The most distinctive residue of this site is an arginine on a helix, with acidic neighbors close by. It offers a binder both a positive charge and a long side chain to rest against. It belongs to a bacterial short-chain dehydrogenase/reductase, a family of enzymes that typically use NAD(H) or NADP(H).

Target, short-chain dehydrogenase/reductase: MAISLKPLRNQVIVITGASSGIGLVTARMAAKQGAKLVVAARNEDALRQLVEEIRASGGEAIYVVADVGREEDVNRIADAAIAHFGG

Starting binder, a nanobody, numbered straight along the chain: QVQLQESGGGLVQAGGSLRLSCAASGTDLSRYTVGWYRQAPGKERELVASITSGGRTDYADSVKGRFTISRDNAKNTVYLQMNSLKPEDTAVYYCAVSYVGLADSERDYHYWGQGTQVTVSS

Predicted structure:
């Protein structure tokens, strides 16, 4: 079964667990393809460095320090995305 | 509900000092970026200083070396210490809170106080 990838340019993408592992790689790949990113994880220093890396390469990203097991934190991620990119 | 209450504004002579306070209820300020904005008559609102949850600070060039932003987590309060005040610092000063860790524009700030007037006379 073939999977067709859609263009990511100008799409707003939220990536949780973005401070390490697959989430980090996914964030870098999406940013390289022109996506606007909201990256979220518990580790602020890792998120800050990722966002700075993306912005230095001309990309658009913000971060939110969040625990996705908390509903209020998930709501804050959504609010940040809307306020920054799609409001 | 998040509420922000600024205090400490007033009339001061040029060269003087003021300390503005931003006290919050309904949220824990230590988890967010807090910014001080100001708006002089007939001008756009501008960011003066910000402090992130991690304690990173940033300042407008016009206030560097004169203004200091700080946070007291025990009091859930952020301060703006303003030294060597000049007449051009006259403005309404607003405290604002952002969920974004690197808030880089006014659109990133989700809650705003009512503002406190600072007037610097010559």
């Amino acid at each position: 079964m073939a999977i067709s990838l859609k263009p990511l340019r100008n799409q707003v993408i939220v990536i949780t667990g973005a401070s390490s592992g697959i989430g980090l790689v996914t964030a870098r790949m999406a940013a390289k393809q022109g996506a606007k990113l909201v990256v979220a994880a518990r580790n602020e220093d890792a998120l800050r460095q990722l966002v700075e890396e993306i912005r230095a390469s001309g990309g658009e990203a913000i971060y939110v320090v969040a625990d996705v097991g908390r509903e209020e934190d998930v709501n804050r991620i959504a609010d940040a995305a809307i306020a920054h990119f799609g409001g | 509900q998040v509420q922000l209450q600024e205090s400490g504004g007033g009339l001061v002579q040029a060269g003087g000092s003021l300390r503005l306070s931003c006290a919050a209820s309904g949220t824990d300020l230590s988890r967010y970026t807090v910014g001080w904005y100001r708006q002089a008559p007939g001008k756009e609102r501008e960011l003066v200083a910000s402090i992130t949850s991690g304690g990173r600070t940033d300042y407008a060039d016009s206030v560097k070396g004169r203004f200091t932003i700080s946070r007291d987590n025990a009091k859930n309060t952020v301060y703006l210490q303003m030294n060597s005040l000049k007449p051009e610092d006259t403005a309404v000063y607003y405290c604002a809170v952002s969920y974004v860790g690197l808030a880089d524009s006014e659109r990133d700030y989700h809650y705003w106080g009512q503002g406190t007037q600072v007037t610097v006379s010559s």

That arginine is R76. Around it lie the helix residues E44, R48, R55, D79, A80, A83 and H84, and the strand residues I62 to V65. In the starting model, the binder's CDR1 placed R31 and Y32 near R76, and its CDR2 reached E44 and R48. CDR3 did the rest: Y99 lay against R76 and D79, V100 against I62, G101 paired backbone to backbone with Y63, D104 formed a salt bridge with R55, and R107 and D108 met H84.

The structures are computed, and so is every verdict on binding, which reflects how a structure prediction model judged the interface; nothing here was measured.

## Step 1: G101→I

This CDR3 substitution is predicted to impair binding. The binder's G101 had joined its backbone to that of target Y63. With isoleucine, the model no longer settled on a reliable placement, so no new contacts can be read. A likely reason is bulk: glycine has no side chain to accommodate beside the strand. The starting design stayed the template.

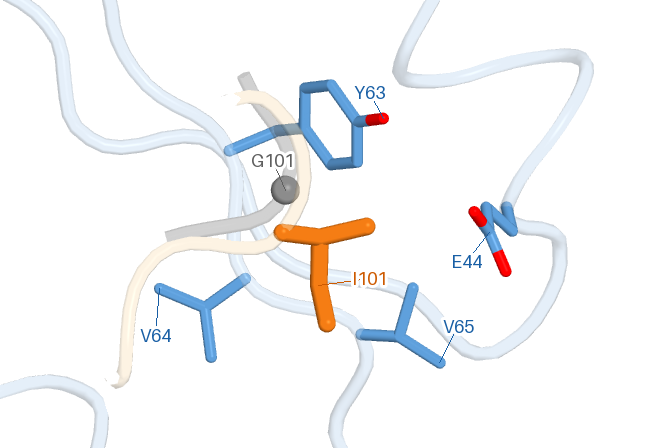
The G101→I substitution near target residues E44, Y63, V64 and V65, with the old side chain in gray, the new one in orange and the target's residues in blue. Throughout, dashed lines are the polar contacts of just the one model drawn; the text counts only contacts that most of the models share.

## Step 2: S53→N/R56→E/V100→Y

Together, two CDR2 substitutions and one in CDR3 made the design less likely to bind, by the model. S53 had hydrogen-bonded to E44, R56 had lain against R48 despite their like charges, and V100 had covered I62. None of the replacements had a dependable placement. Glutamate opposite R48 looks reasonable on charge alone, so the contacts don't explain the loss, and no single substitution can be blamed. The template was unchanged.

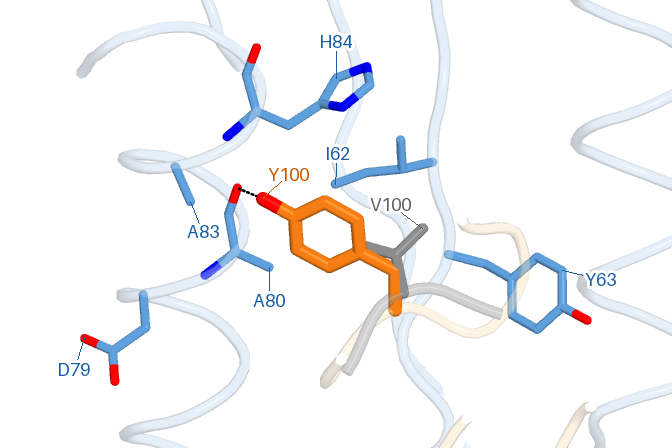
The V100→Y substitution near target residues I62, Y63, D79, A80, A83 and H84.

## Step 3: R56→V

On its own, this CDR2 substitution is predicted to improve binding. R56 had put a positive charge beside the target's R48. V56 still rested against R48, but without a charge, and the binder's L102 now also touched R55. Relief of like-charge repulsion is the probable benefit. V56 was carried forward in the new template.

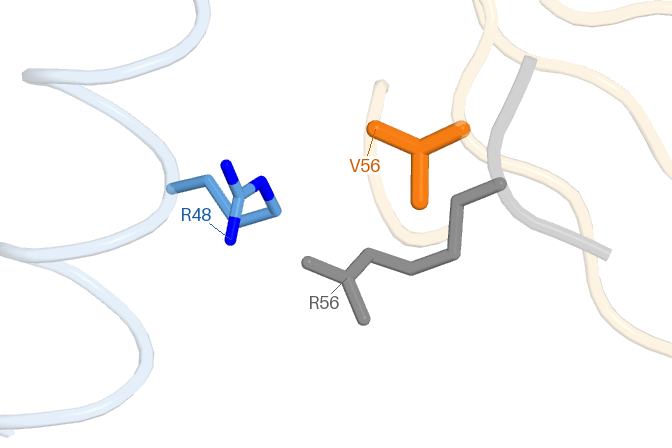
The R56→V substitution beside target residue R48.

## Step 4: Y99→T

The threonine variant ranks lower than the template. In CDR3, Y99 had lain broadly against R76 and D79. T99 kept some contact with R76 and hydrogen-bonded to the backbone of R76 and A80, but the contact with D79 was gone. Elsewhere, Y32 lost its hydrogen bond to R76, S53 lost its bond to E44, and V56 came away from R48. The smaller side chain probably covered less of the target than its new hydrogen bonds repaid. Y99 stayed.

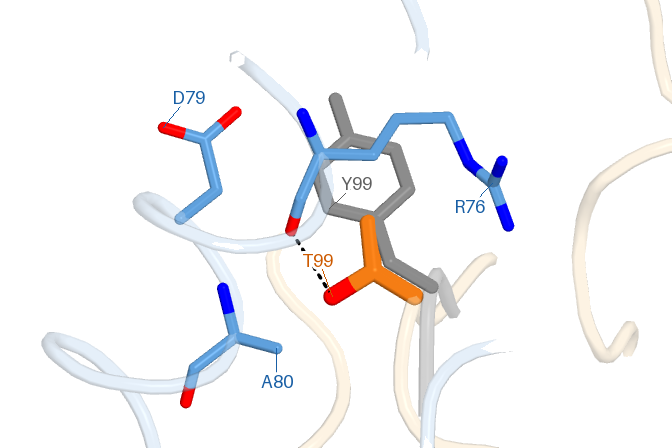
The Y99→T substitution near target residues R76, D79 and A80.

## Step 5: R107→K

Lysine here is expected to make no real difference. Like R107, K107 lay against H84 at the edge of the CDR3 contact and hydrogen-bonded to its backbone. S53 lost its bond to E44, while L102 moved its contact from R55 to R48. Both side chains are long and positively charged, which may be why they were interchangeable. The template kept R107.

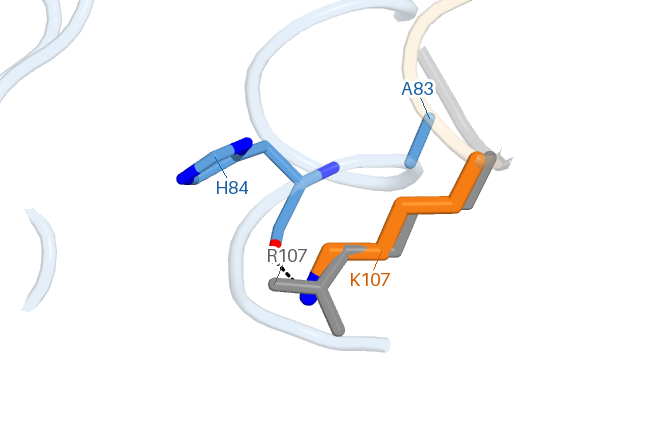
The R107→K substitution near target residues A83 and H84.

## Step 6: G101→T

Threonine at this CDR3 position is predicted to hurt binding badly. The glycine's backbone pairing with Y63 was again at stake, and again the model gave no trustworthy placement for the replacement. Threonine is smaller than isoleucine and polar, so greasiness alone is an unlikely culprit; having any sizeable side chain here seems to be the problem. G101 stayed.

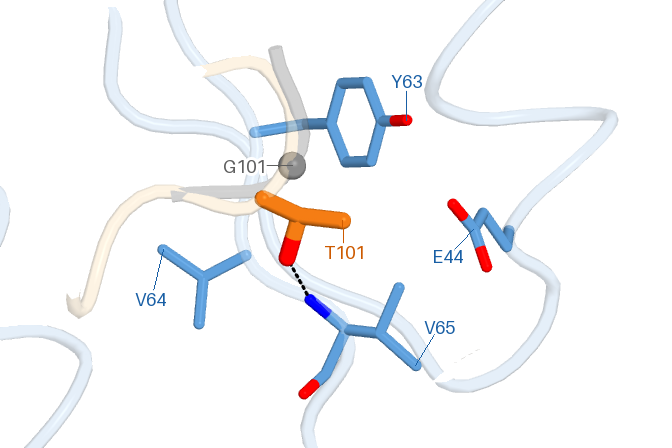
The G101→T substitution near target residues E44, Y63, V64 and V65.

## Step 7: D108→P

By the model, proline in place of this CDR3 aspartate is less likely to bind. D108 had both hydrogen-bonded to H84 and rested against it. P108 had no reliable placement, but its side chain cannot form hydrogen bonds, which may account for part of the loss. The template kept D108.

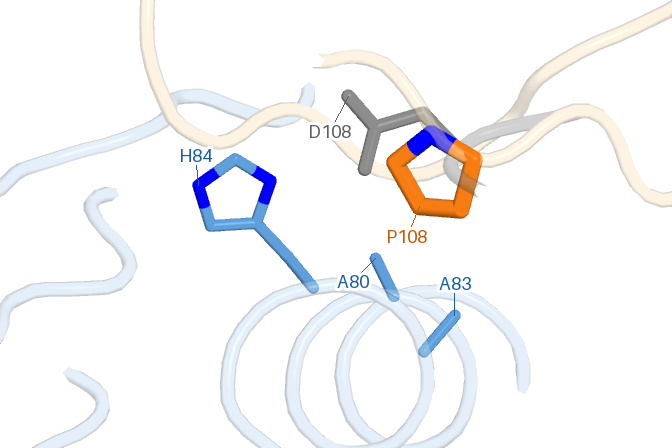
The D108→P substitution near target residues A80, A83 and H84, with the variant laid onto the earlier design's pose.

## Step 8: G55→R/V100→L/G101→T

This combination ranks far below the template. In CDR2, G55 had only grazed E44; in CDR3, V100 had covered I62 and G101 had paired with Y63. None of the new residues was placed with confidence. Since G101→T had already been strongly unfavorable alone, it could account for the result, leaving the effects of R55 and L100 unknown. Nothing was carried forward.

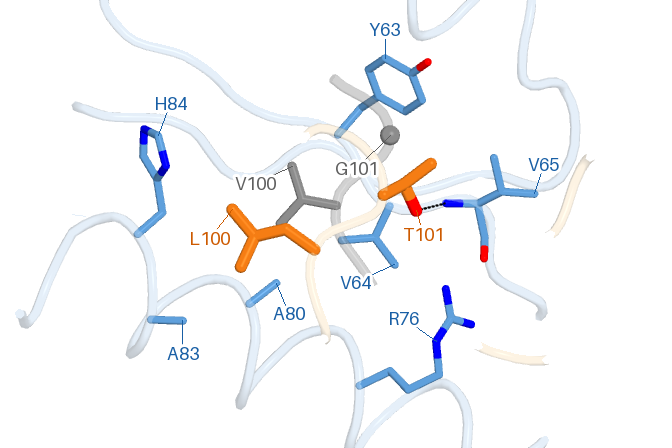
The V100→L and G101→T substitutions near target residues Y63, V64, V65, R76, A80, A83 and H84.

## Step 9: R31→D/G54→T/D108→N

These three substitutions, one in each CDR, are jointly expected to hurt binding. R31 had formed a salt bridge with D73 while sitting near the like-charged R70 and R76. G54 had used its backbone to hydrogen-bond E44, and D108 had bonded to H84. The new contacts could not be read reliably. Aspartate at 31 would face D73 with a like charge, a plausible cost, but the three effects cannot be separated. The template stood.

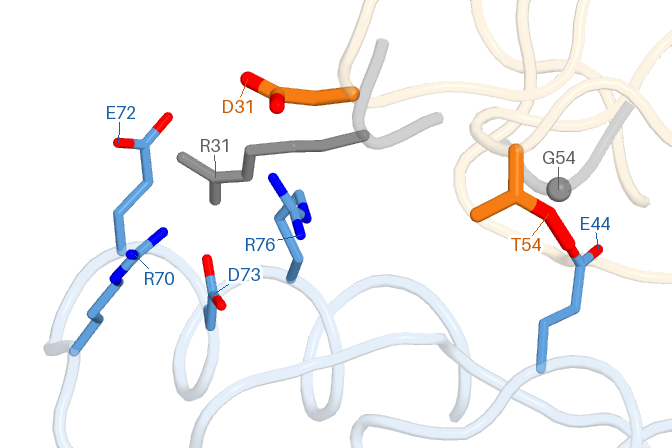
The R31→D and G54→T substitutions near target residues E44, R70, E72, D73 and R76.

## Step 10: T52→L

Leucine at this CDR2 position ranks level with the template. T52 had hydrogen-bonded to E44; L52 gave that up for light contact with E44, R48 and Y63. V56 lost its contact with R48, and L102 shifted from R55 to R48. The greasy contact may have offset the lost hydrogen bond. T52 was retained.

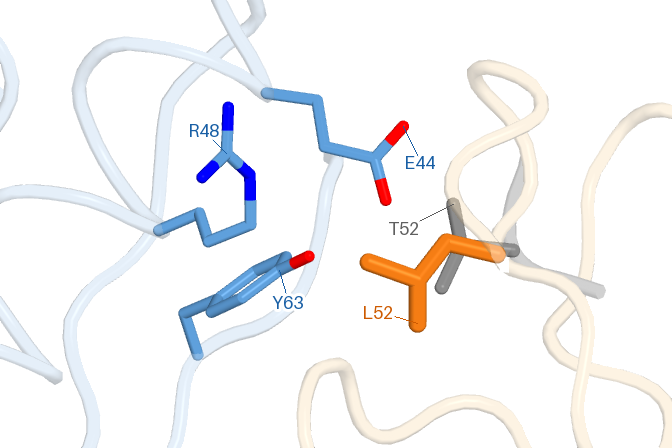
The T52→L substitution near target residues E44, R48 and Y63.

## Step 11: G101→I

Retried with V56 in the template, isoleucine is predicted to impair binding severely. The backbone pairing between G101 and Y63 was present beforehand, and I101 once more had no dependable placement. The change at position 56 had not made room for a bulky side chain here, it seems. Glycine remained.

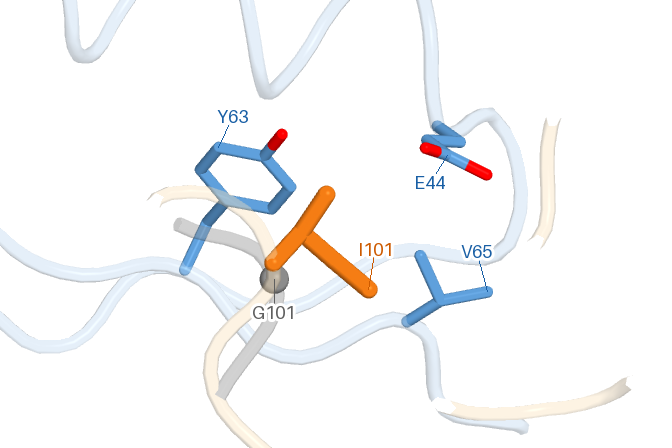
The G101→I substitution near target residues E44, Y63 and V65.

## Step 12: T27→I

This CDR1 substitution is predicted to leave binding essentially unchanged. T27 had made only slight contact with R76, and I27 made no steady contact at all. L102 again exchanged R55 for R48. With so little contact to lose, a neutral result is unsurprising. T27 stayed.

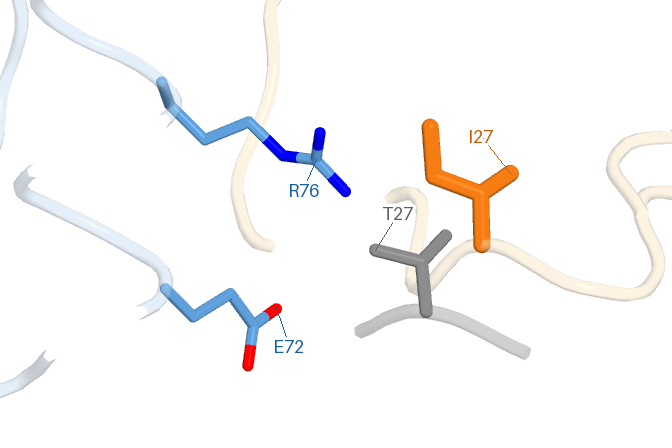
The T27→I substitution near target residues E72 and R76.

## Step 13: Y99→N

Asparagine in CDR3 is predicted to improve binding by a wide margin. Y99 had rested on R76 and D79; N99 stayed against R76 and hydrogen-bonded to it. R31 added a backbone hydrogen bond to R76, T52 closed on E44, and L102 moved from R55 to R48, though Y32 and S53 lost their hydrogen bonds. Threonine had also been small and polar, but it bonded only to backbone; asparagine's bond to R76 itself may be what set it apart. N99 joined V56 in the new template.

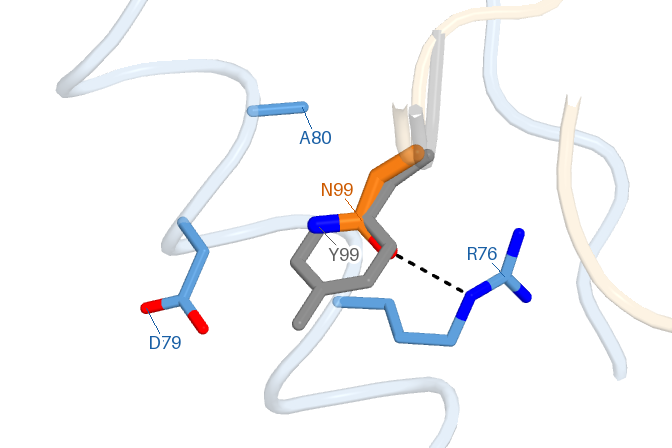
The Y99→N substitution near target residues R76, D79 and A80.

## Step 14: R107→K

Tested again beside N99, lysine is about as likely to bind as arginine, by the model. R107 had made hydrogen bonds to both the backbone and the side chain of H84. K107 kept the backbone bond and the close contact but lost the other. Retaining the length and positive charge was apparently enough. R107 stayed in the template.

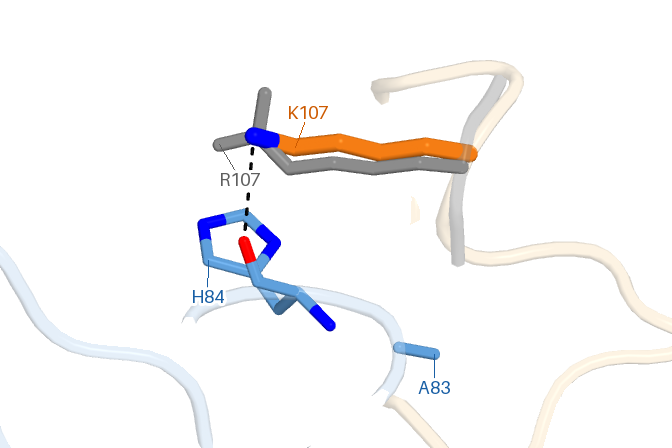
The R107→K substitution near target residues A83 and H84.

## Step 15: R31→P/L102→A/H110→M

One CDR1 and two CDR3 substitutions together rank higher than the template. P31 kept the backbone hydrogen bond to R76 but gave up the salt bridges of R31 with E72 and D73, along with its like charge near R70 and R76. A102 still touched Y63 but no longer R48 or V51. Position 110 had no steady target contact before or after. Removing the like charge at 31 may have helped, but the gain cannot be assigned to any one substitution. All three were carried forward.

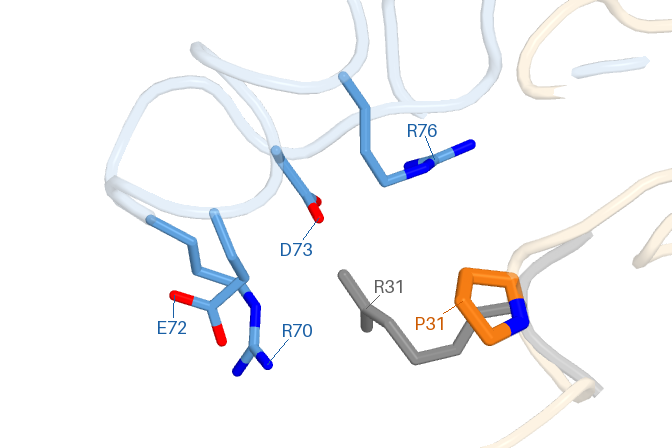
The R31→P substitution near target residues R70, E72, D73 and R76.

## Step 16: T52→S

Serine in CDR2 is predicted to bind about as well as threonine. T52 had hydrogen-bonded to E44 and rested against it; S52 kept the hydrogen bond but lost the closer packing. The shared hydroxyl may explain the small effect. The template kept T52.

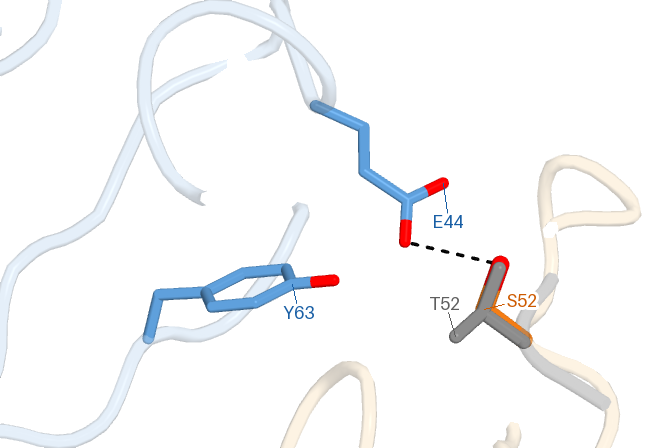
The T52→S substitution near target residues E44 and Y63.

## The resulting design

The best design overall was the template from step 15, carrying R31→P, R56→V, Y99→N, L102→A and H110→M. It is predicted to bind far better than the starting design, with a confidently modelled interface.

Final binder: QVQLQESGGGLVQAGGSLRLSCAASGTDLSPYTVGWYRQAPGKERELVASITSGGVTDYADSVKGRFTISRDNAKNTVYLQMNSLKPEDTAVYYCAVSNVGAADSERDYMYWGQGTQVTVSS

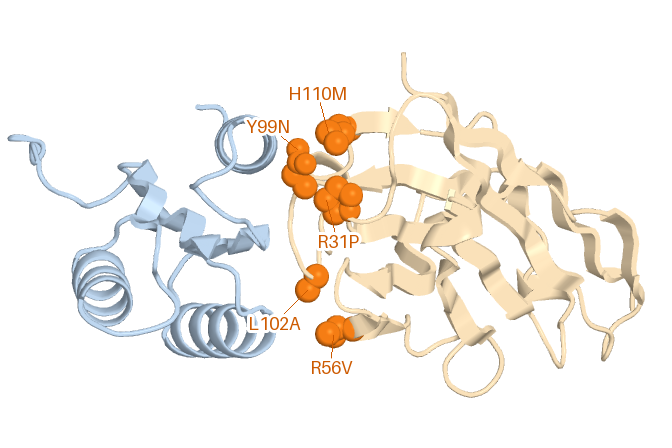
The whole final complex, with the target in pale blue, the binder in pale orange and the side chains that differ from the start as orange spheres.

## What this target wants from a binder

The predictions favor a CDR3 that meets the Y63 strand through its backbone, with glycine at 101. Isoleucine and threonine were both unfavorable there, so side-chain bulk is best avoided. At 99, facing R76, they favor asparagine, a compact side chain that can hydrogen-bond to the arginine; threonine shows that being small and polar is not sufficient.

Near R48, an uncharged side chain such as V56 is preferred to arginine. Glutamate there was tried only within a losing combination, so it remains unresolved. At H84, the predictions support keeping D108 and avoiding proline, while a long, positive side chain at 107 serves as either arginine or lysine.

Position 52, facing E44, tolerated threonine, serine and leucine, and position 27 mattered little. P31, A102 and M110 are favored only as a set. V100 against I62 and the D104 salt bridge with R55 persist in the final model, but neither was tested alone; they are reasonable to keep, not proven essentials.